Scientist: The target is an HK97 gp10 family phage protein, or possibly one domain of it, and the design is an 82-residue minibinder.

Target sequence: MAGGSGRVRVDGLNKAVRALRKSGADMQDMSVLMHAIGMTVVLAARPEAPYLSGALQGTIRAGRGKTKAVVRAGSARVPYAGVEHYGWPAHNIPAHPFLTDALRSQQADIYDQLDRGLMAILAKNGLPD

Starting binder: MKMYAAVVWKKPDGKILVPGYVFDENGNEDKEEAEKLRKKVLKKKKNKDEDEDEDDEVDFEDDDDEDEGIYIDLIIMFKDDD

Co-folded model of the target and the binder:
Amino acid sequence: MAGGSGRVRVDGLNKAVRALRKSGADMQDMSVLMHAIGMTVVLAARPEAPYLSGALQGTIRAGRGKTKAVVRAGSARVPYAGVEHYGWPAHNIPAHPFLTDALRSQQADIYDQLDRGLMAILAKNGLPD
Amino acid sequence: MKMYAAVVWKKPDGKILVPGYVFDENGNEDKEEAEKLRKKVLKKKKNKDEDEDEDDEVDFEDDDDEDEGIYIDLIIMFKDDD
């Protein structure tokens, strides 16, 4: 309790989003925050992805959502992202779950990023705490 | 707050695979919750009304593969704890 006196914890994402919408706040800041969280995962995922030609790493990018962060890998030119991620034992392709490994490795930073980002957005919109 | 993750695999034939992942705040995977997430996502494909959070639409502005997207999405969600 005393350790949180100078820092307010956000109770939850949905609660914060509901408050922002009720206040008429611009949700673009939420989109920026979600994209930044996605980029945290993107940057961790690229070195984890199987390096064949660099094409797979080049397809890893973050989307722009308002209430969720999305990281995408693969494209029409690189259709094998899913197979590399999950493997294909029948074809002797081992799994390299580079997105989920990246997420797992960045959990603490993502929680801190979310907490700080939501607090800043709420404060910017006159929603104390 | 609990971090939720799901992976959506879009294939050229339109099939979608969702091996759900749920991680607690210590980074431990919750297989039981992941199975619930997978079942919920499959039901949402049949019931569009349960996917009606339109503000949850995700846009990839620099994605130029408009013909065919063959990709995987890691979807990161955060579940409120009351």

What does the site look like?

Colleague: The binder's third strand pairs with the target strand running from Lys68 to Ala73. Nearby target helices offer Tyr86, Leu99, Leu103, Ile110 and Leu114 for packing, with charged residues around them. All structures and binding effects here are computed, and none is measured.

Scientist: Mutations are in the binder, and each step is compared with the incumbent, the best design so far. First comes Pro19Glu, in the second strand, where proline rests against target Tyr86.

Colleague: Predicted affinity increases, making this the incumbent. Glutamate also packs on Tyr86, so that contact doesn't explain the gain. Removing proline restores a backbone NH, which may suit the strand better.

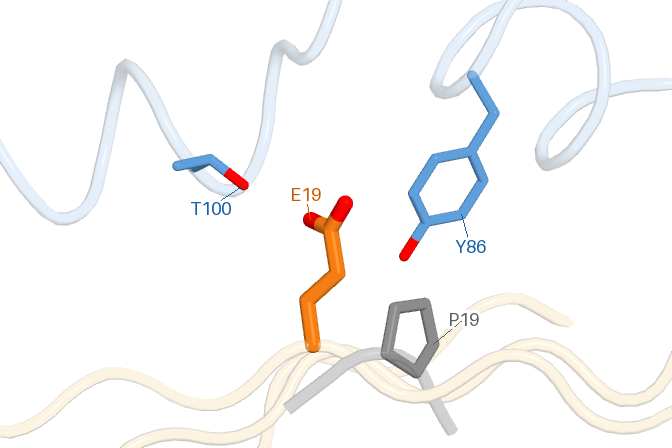
Pro19Glu beside target Tyr86 and Thr100, with the old side chain gray, the new one orange and target residues blue. Dashes in these pictures mark polar contacts in a single prediction; the description keeps to bonds found in a majority of the models.

Scientist: What about Phe60Asp/Leu74Val/Phe78Val? Phe60 lies over the target's Arg61 to Gly63 loop, Val70 and Arg72. Leu74 touches target Leu99 and Leu103, and Phe78 meets target Leu13, Ile37, Ile110 and Leu114.

Colleague: This variant is predicted to bind more weakly and is dropped. Asp60 only grazes target Lys68, Val74 loses Leu103, and Val78 loses Ile37 and Ile110. Reduced hydrophobic burial is the likely cost, though no single mutation can be blamed.

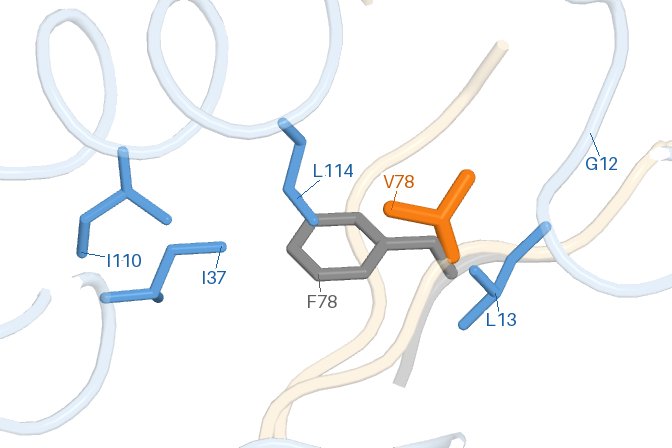
Phe78Val with target Leu13, Ile37, Ile110 and Leu114.

Scientist: Phe60Trp/Tyr71Phe changes that same loop phenylalanine, plus a tyrosine lying against target Arg72 and Gly74.

Colleague: Predicted affinity is about the same, so the incumbent stays. Both new rings keep the old partners, suggesting that the larger ring and the tyrosine hydroxyl matter little.

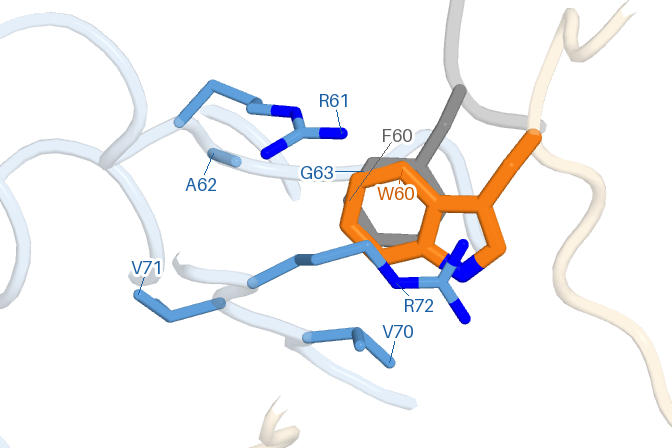
Phe60Trp with target Arg61, Ala62, Gly63, Val70 and Arg72.

Scientist: In Tyr21Asn/Glu25Arg, the strand tyrosine packs on target Thr100, Leu103 and Arg104, and the loop glutamate on target Tyr111. How does that fare?

Colleague: The pair is predicted to bind more tightly and is carried forward. Asn21 makes little contact. Arg25 keeps Tyr111, hydrogen-bonds to the target's Val10 backbone and forms a salt bridge with its Asp115, despite lying near the positive Arg9. Removing a negative charge near Asp115 may help, but the mutations' contributions aren't separated.

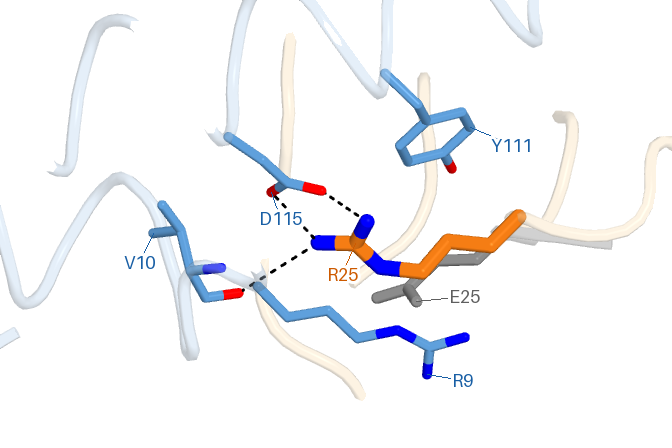
Glu25Arg with target Arg9, Val10, Tyr111 and Asp115.

Scientist: Next is Lys10Pro/Ile70Lys/Leu74Ile. Lys10 has no lasting target contact, and Ile70 touches target Ser75 and Ala76. Leu74 pairs with the target's Val71 backbone and packs on its Leu99 and Leu103.

Colleague: Predicted affinity increases, and all three join the incumbent. Pro10 stays off the target, while Lys70 adds a backbone hydrogen bond to Ser75 and packing on Pro79. Ile74 adds side-chain packing on Val71 and Thr100, and its branched shape favors strands, which may contribute. Elsewhere, binder Glu19 now hydrogen-bonds to target Tyr86, and binder Asn21 to target Arg104.

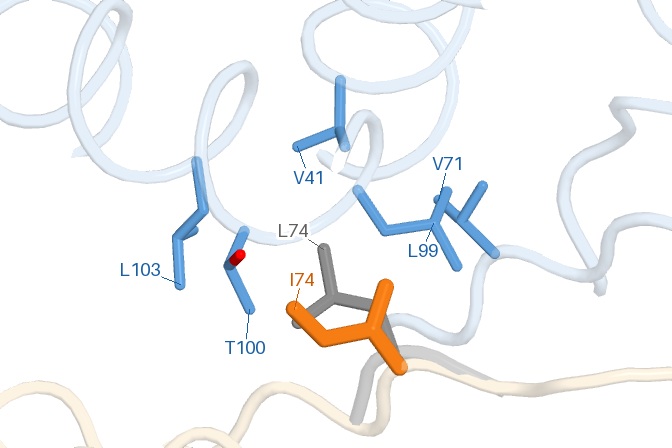
Leu74Ile with target Val71, Leu99, Thr100 and Leu103.

Scientist: And Leu17Met/Glu29Tyr? The leucine touches target Tyr86, and the glutamate forms a salt bridge with target Arg104.

Colleague: Predicted binding hardly changes, and neither is kept. Met17 still meets Tyr86, but Tyr29 finds no steady partner. That salt bridge seems dispensable, perhaps because water competes for it.

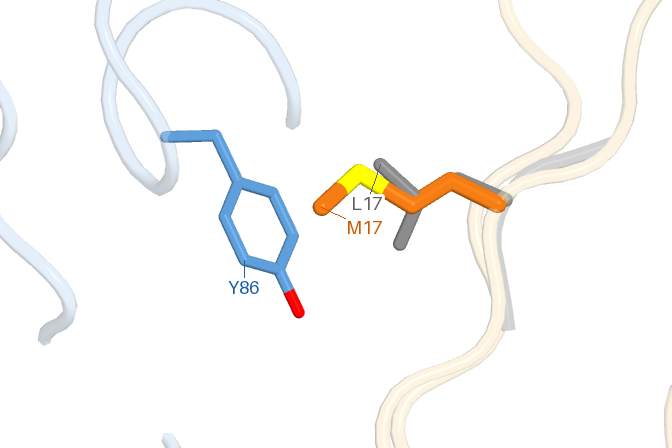
Leu17Met beside target Tyr86.

Scientist: Consider Met3Arg/Arg25Glu. Met3, in the first strand, packs on target Leu103, Gln107, Ile110 and Tyr111. Arg25 reaches target Arg9, Val10, Tyr111 and Asp115.

Colleague: Predicted affinity decreases sharply, so the incumbent stands. Arg3 retains only a backbone hydrogen bond with Tyr111, and Glu25 has no steady contact. A charge probably suits Met3's largely hydrophobic surroundings poorly, and Asp115 may repel the glutamate.

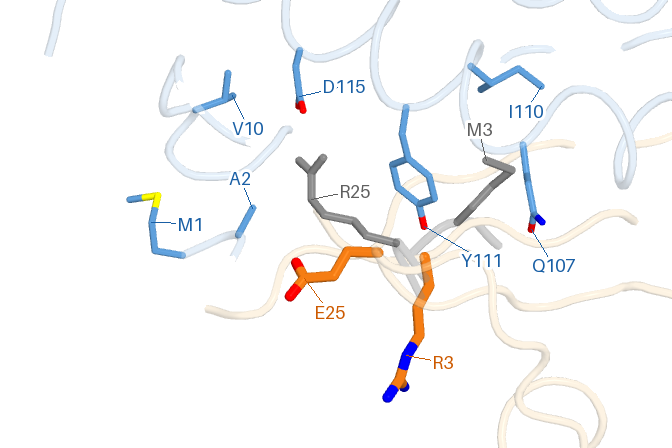
Met3Arg/Arg25Glu with target Val10, Gln107, Ile110, Tyr111 and Asp115.

Scientist: What happens with Glu19Ala, at the residue hydrogen-bonding to target Tyr86?

Colleague: It is predicted to bind more weakly and is set aside. Alanine packs on Tyr86 and makes a backbone hydrogen bond with it, but binder Asn21 loses its bond to target Arg104. Glutamate's side chain apparently offers more than the absence of proline, perhaps by organizing this polar edge.

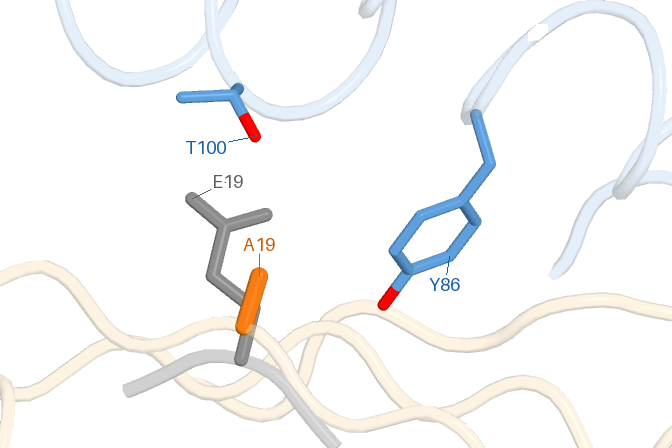
Glu19Ala with target Tyr86 and Thr100.

Scientist: Then there is Met3Val/Glu29Asp/Asp59Glu. Met3 lies against the target's Leu103 to Tyr111 stretch, Glu29 pairs with target Arg104, and Asp59 bonds backbone to backbone with target Arg64.

Colleague: Predicted affinity stays level, leaving the incumbent in place. Both acids keep their interactions. Val3 touches only Tyr111, but binder Phe23 gains packing on Leu103 and Tyr111, possibly compensating. Methionine's full reach therefore seems optional.

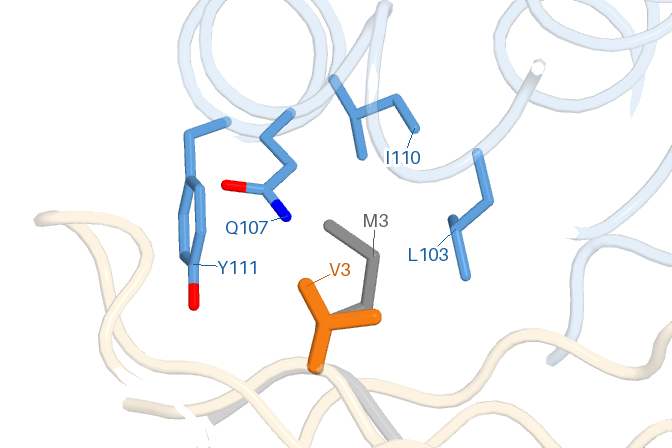
Met3Val with target Leu103, Gln107, Ile110 and Tyr111.

Scientist: How about Arg25Ile alone? The arginine packs on target Arg9 and Tyr111 and makes polar contacts with target Val10 and Asp115.

Colleague: There is no clear change in predicted affinity, and arginine stays. Isoleucine keeps only the Tyr111 packing, so the salt bridge and hydrogen bond appear to bring little net benefit. Nearby Arg9 may offset them.

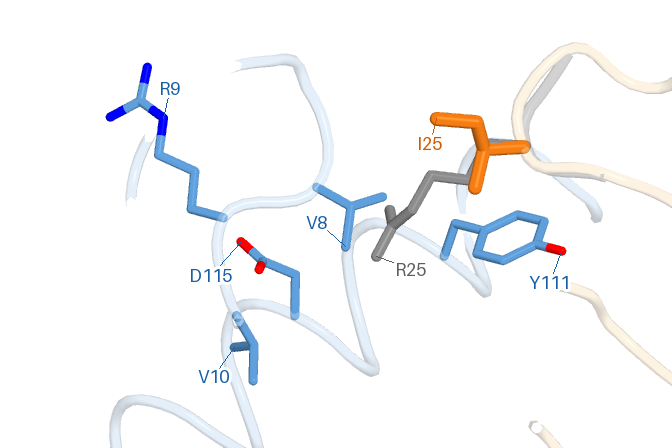
Arg25Ile with target Arg9, Val10, Tyr111 and Asp115.

Scientist: Take Phe23Leu/Lys70Phe/Ile75Ser. Phe23 packs on target Arg104 and Gln107, Lys70 on target Ser75, Ala76 and Pro79, and Ile75 on target Lys68 and Val70.

Colleague: Predicted affinity decreases, and the set is discarded. Leu23 and Phe70 preserve their contacts, whereas Ser75 on the binder only brushes target Ala69 and Val70. Lost packing across the paired strands is a plausible cause, though it isn't isolated.

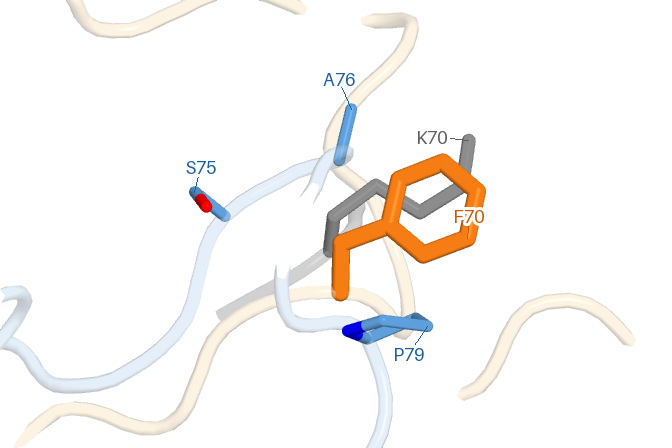
Lys70Phe with target Ser75, Ala76 and Pro79.

Scientist: Tyr71Thr replaces the loop ring that lies against target Arg72 and Gly74. What follows?

Colleague: The variant is predicted to bind about as tightly, and the incumbent remains. Threonine reaches both residues, so a ring seems unnecessary. Binder Lys70 loses its backbone bond to target Ser75 without evident cost.

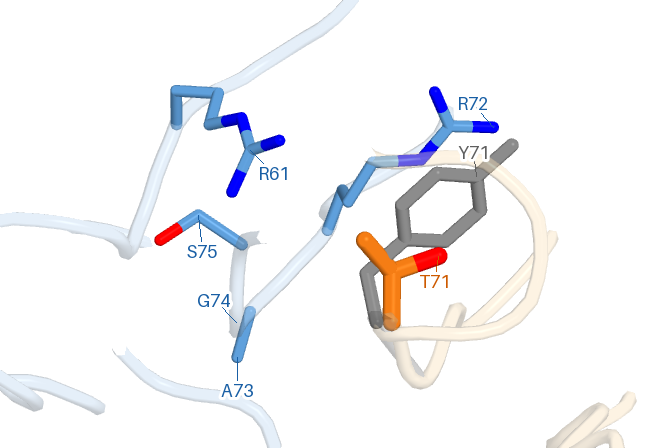
Tyr71Thr with target Arg72, Gly74 and Ser75.

Scientist: And Ile72Leu/Asp80Tyr? Ile72 pairs with target Ala73 and packs on it, Ala81, Gly82, His85, Tyr86 and Leu99. Asp80 touches target Gly12 and hydrogen-bonds to the Leu13 backbone.

Colleague: Together they are predicted to bind more weakly, so neither is adopted. Leu72 keeps the strand pairing but loses packing on Ala73 and Tyr86. Tyr80 shifts to target Val10 and Asp11, giving up the hydrogen bond. Either loss could be responsible.

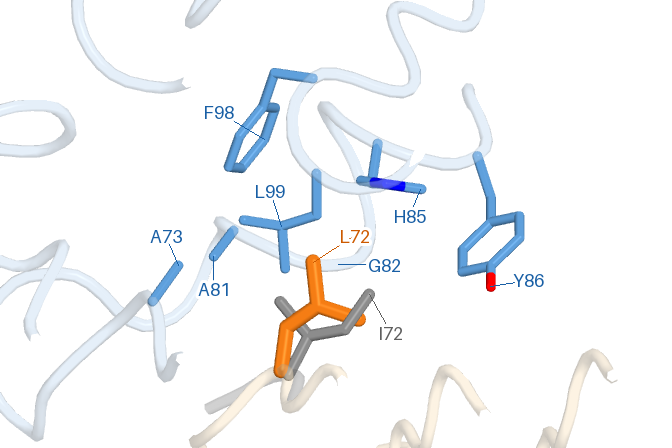
Ile72Leu with target Ala73, Ala81, Gly82, His85, Tyr86 and Leu99.

Scientist: In Ala5Gly/Glu19Lys, the alanine just grazes target Leu103, and the glutamate hydrogen-bonds to target Tyr86.

Colleague: Predicted affinity decreases, and the incumbent holds. Gly5 remains a marginal contact, while Lys19 packs on Tyr86 without the hydrogen bond. As with alanine at 19, binder Asn21 loses its bond to target Arg104. That fits a preference for glutamate, although glycine could also loosen the first strand.

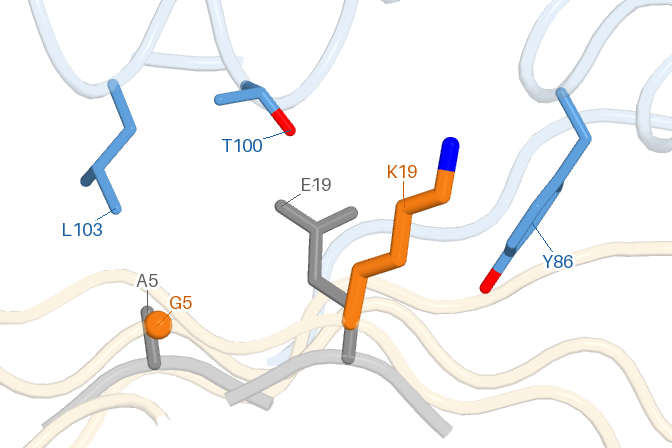
Ala5Gly/Glu19Lys with target Tyr86, Thr100 and Leu103.

Scientist: What about Phe78Leu by itself? That ring sits among target Leu13, Ile37, Ile110 and Leu114.

Colleague: Leucine is predicted to bind more weakly, so phenylalanine stays. Of those partners, only Leu114 remains. As the valine variant also suggested, a smaller hydrophobic side chain probably cannot span this pocket.

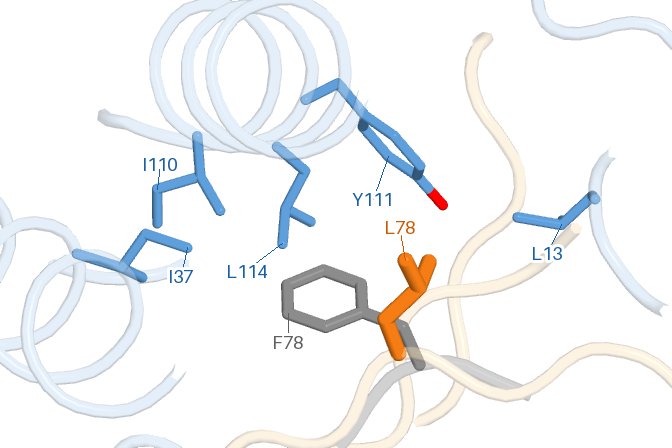
Phe78Leu with target Leu13, Ile37, Ile110 and Leu114.

Scientist: Arg25Glu/Lys70Gly changes the arginine beside target Tyr111 and Asp115, and the lysine along target Ser75, Ala76 and Pro79.

Colleague: Predicted affinity decreases, and the pair is dropped. Glu25 touches only Tyr111. Gly70 keeps the backbone bond to Ser75 but none of the packing, and binder Asp67 loses its contacts with that target loop. A looser binder loop or an acid near Asp115 could each explain it.

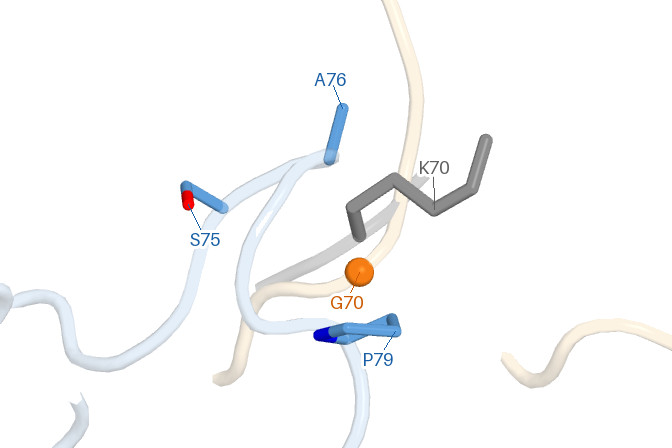
Lys70Gly with target Ser75, Ala76 and Pro79.

Scientist: Which design is best overall?

Colleague: The one carrying Lys10Pro/Pro19Glu/Tyr21Asn/Glu25Arg/Ile70Lys/Leu74Ile. It is predicted to bind far more tightly than the start, with a confidently modelled interface.

Final binder: MKMYAAVVWPKPDGKILVEGNVFDRNGNEDKEEAEKLRKKVLKKKKNKDEDEDEDDEVDFEDDDDEDEGKYIDIIIMFKDDD

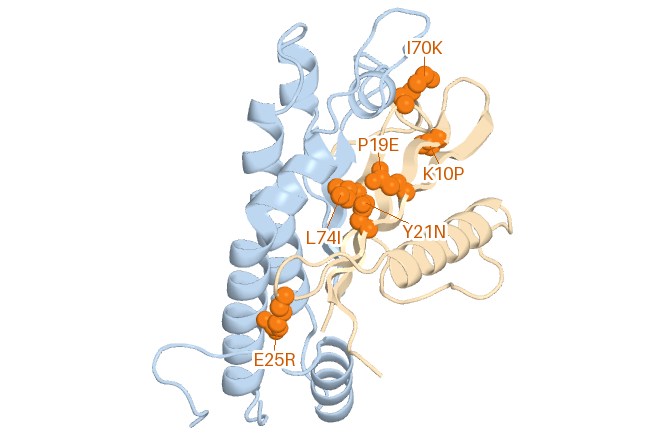
The final complex, with the target pale blue, the binder pale orange and side chains that differ from the start as orange spheres.

Scientist: So what does this target want from a binder?

Colleague: The predictions favor a strand paired with target Ala69, Val71 and Ala73, carrying branched hydrophobic side chains such as the binder's isoleucines at 72, 74, 75 and 76. The clearest single-position preferences are phenylalanine at binder 78, spanning the target's Leu13, Ile37, Ile110 and Leu114 pocket, and glutamate at 19, beside target Tyr86.

Evidence from combined mutations also favors an aromatic ring at binder 60, a hydrophobic residue at 3, a side chain that can pack at 70 and aspartate at 80. Position 25 accepts arginine or isoleucine against target Tyr111, while 29 and 71 are tolerant. The predictions argue against shrinking the pocket phenylalanine and, less certainly, against a charge at 3, an acid at 25, or small polar residues at 60 and 75.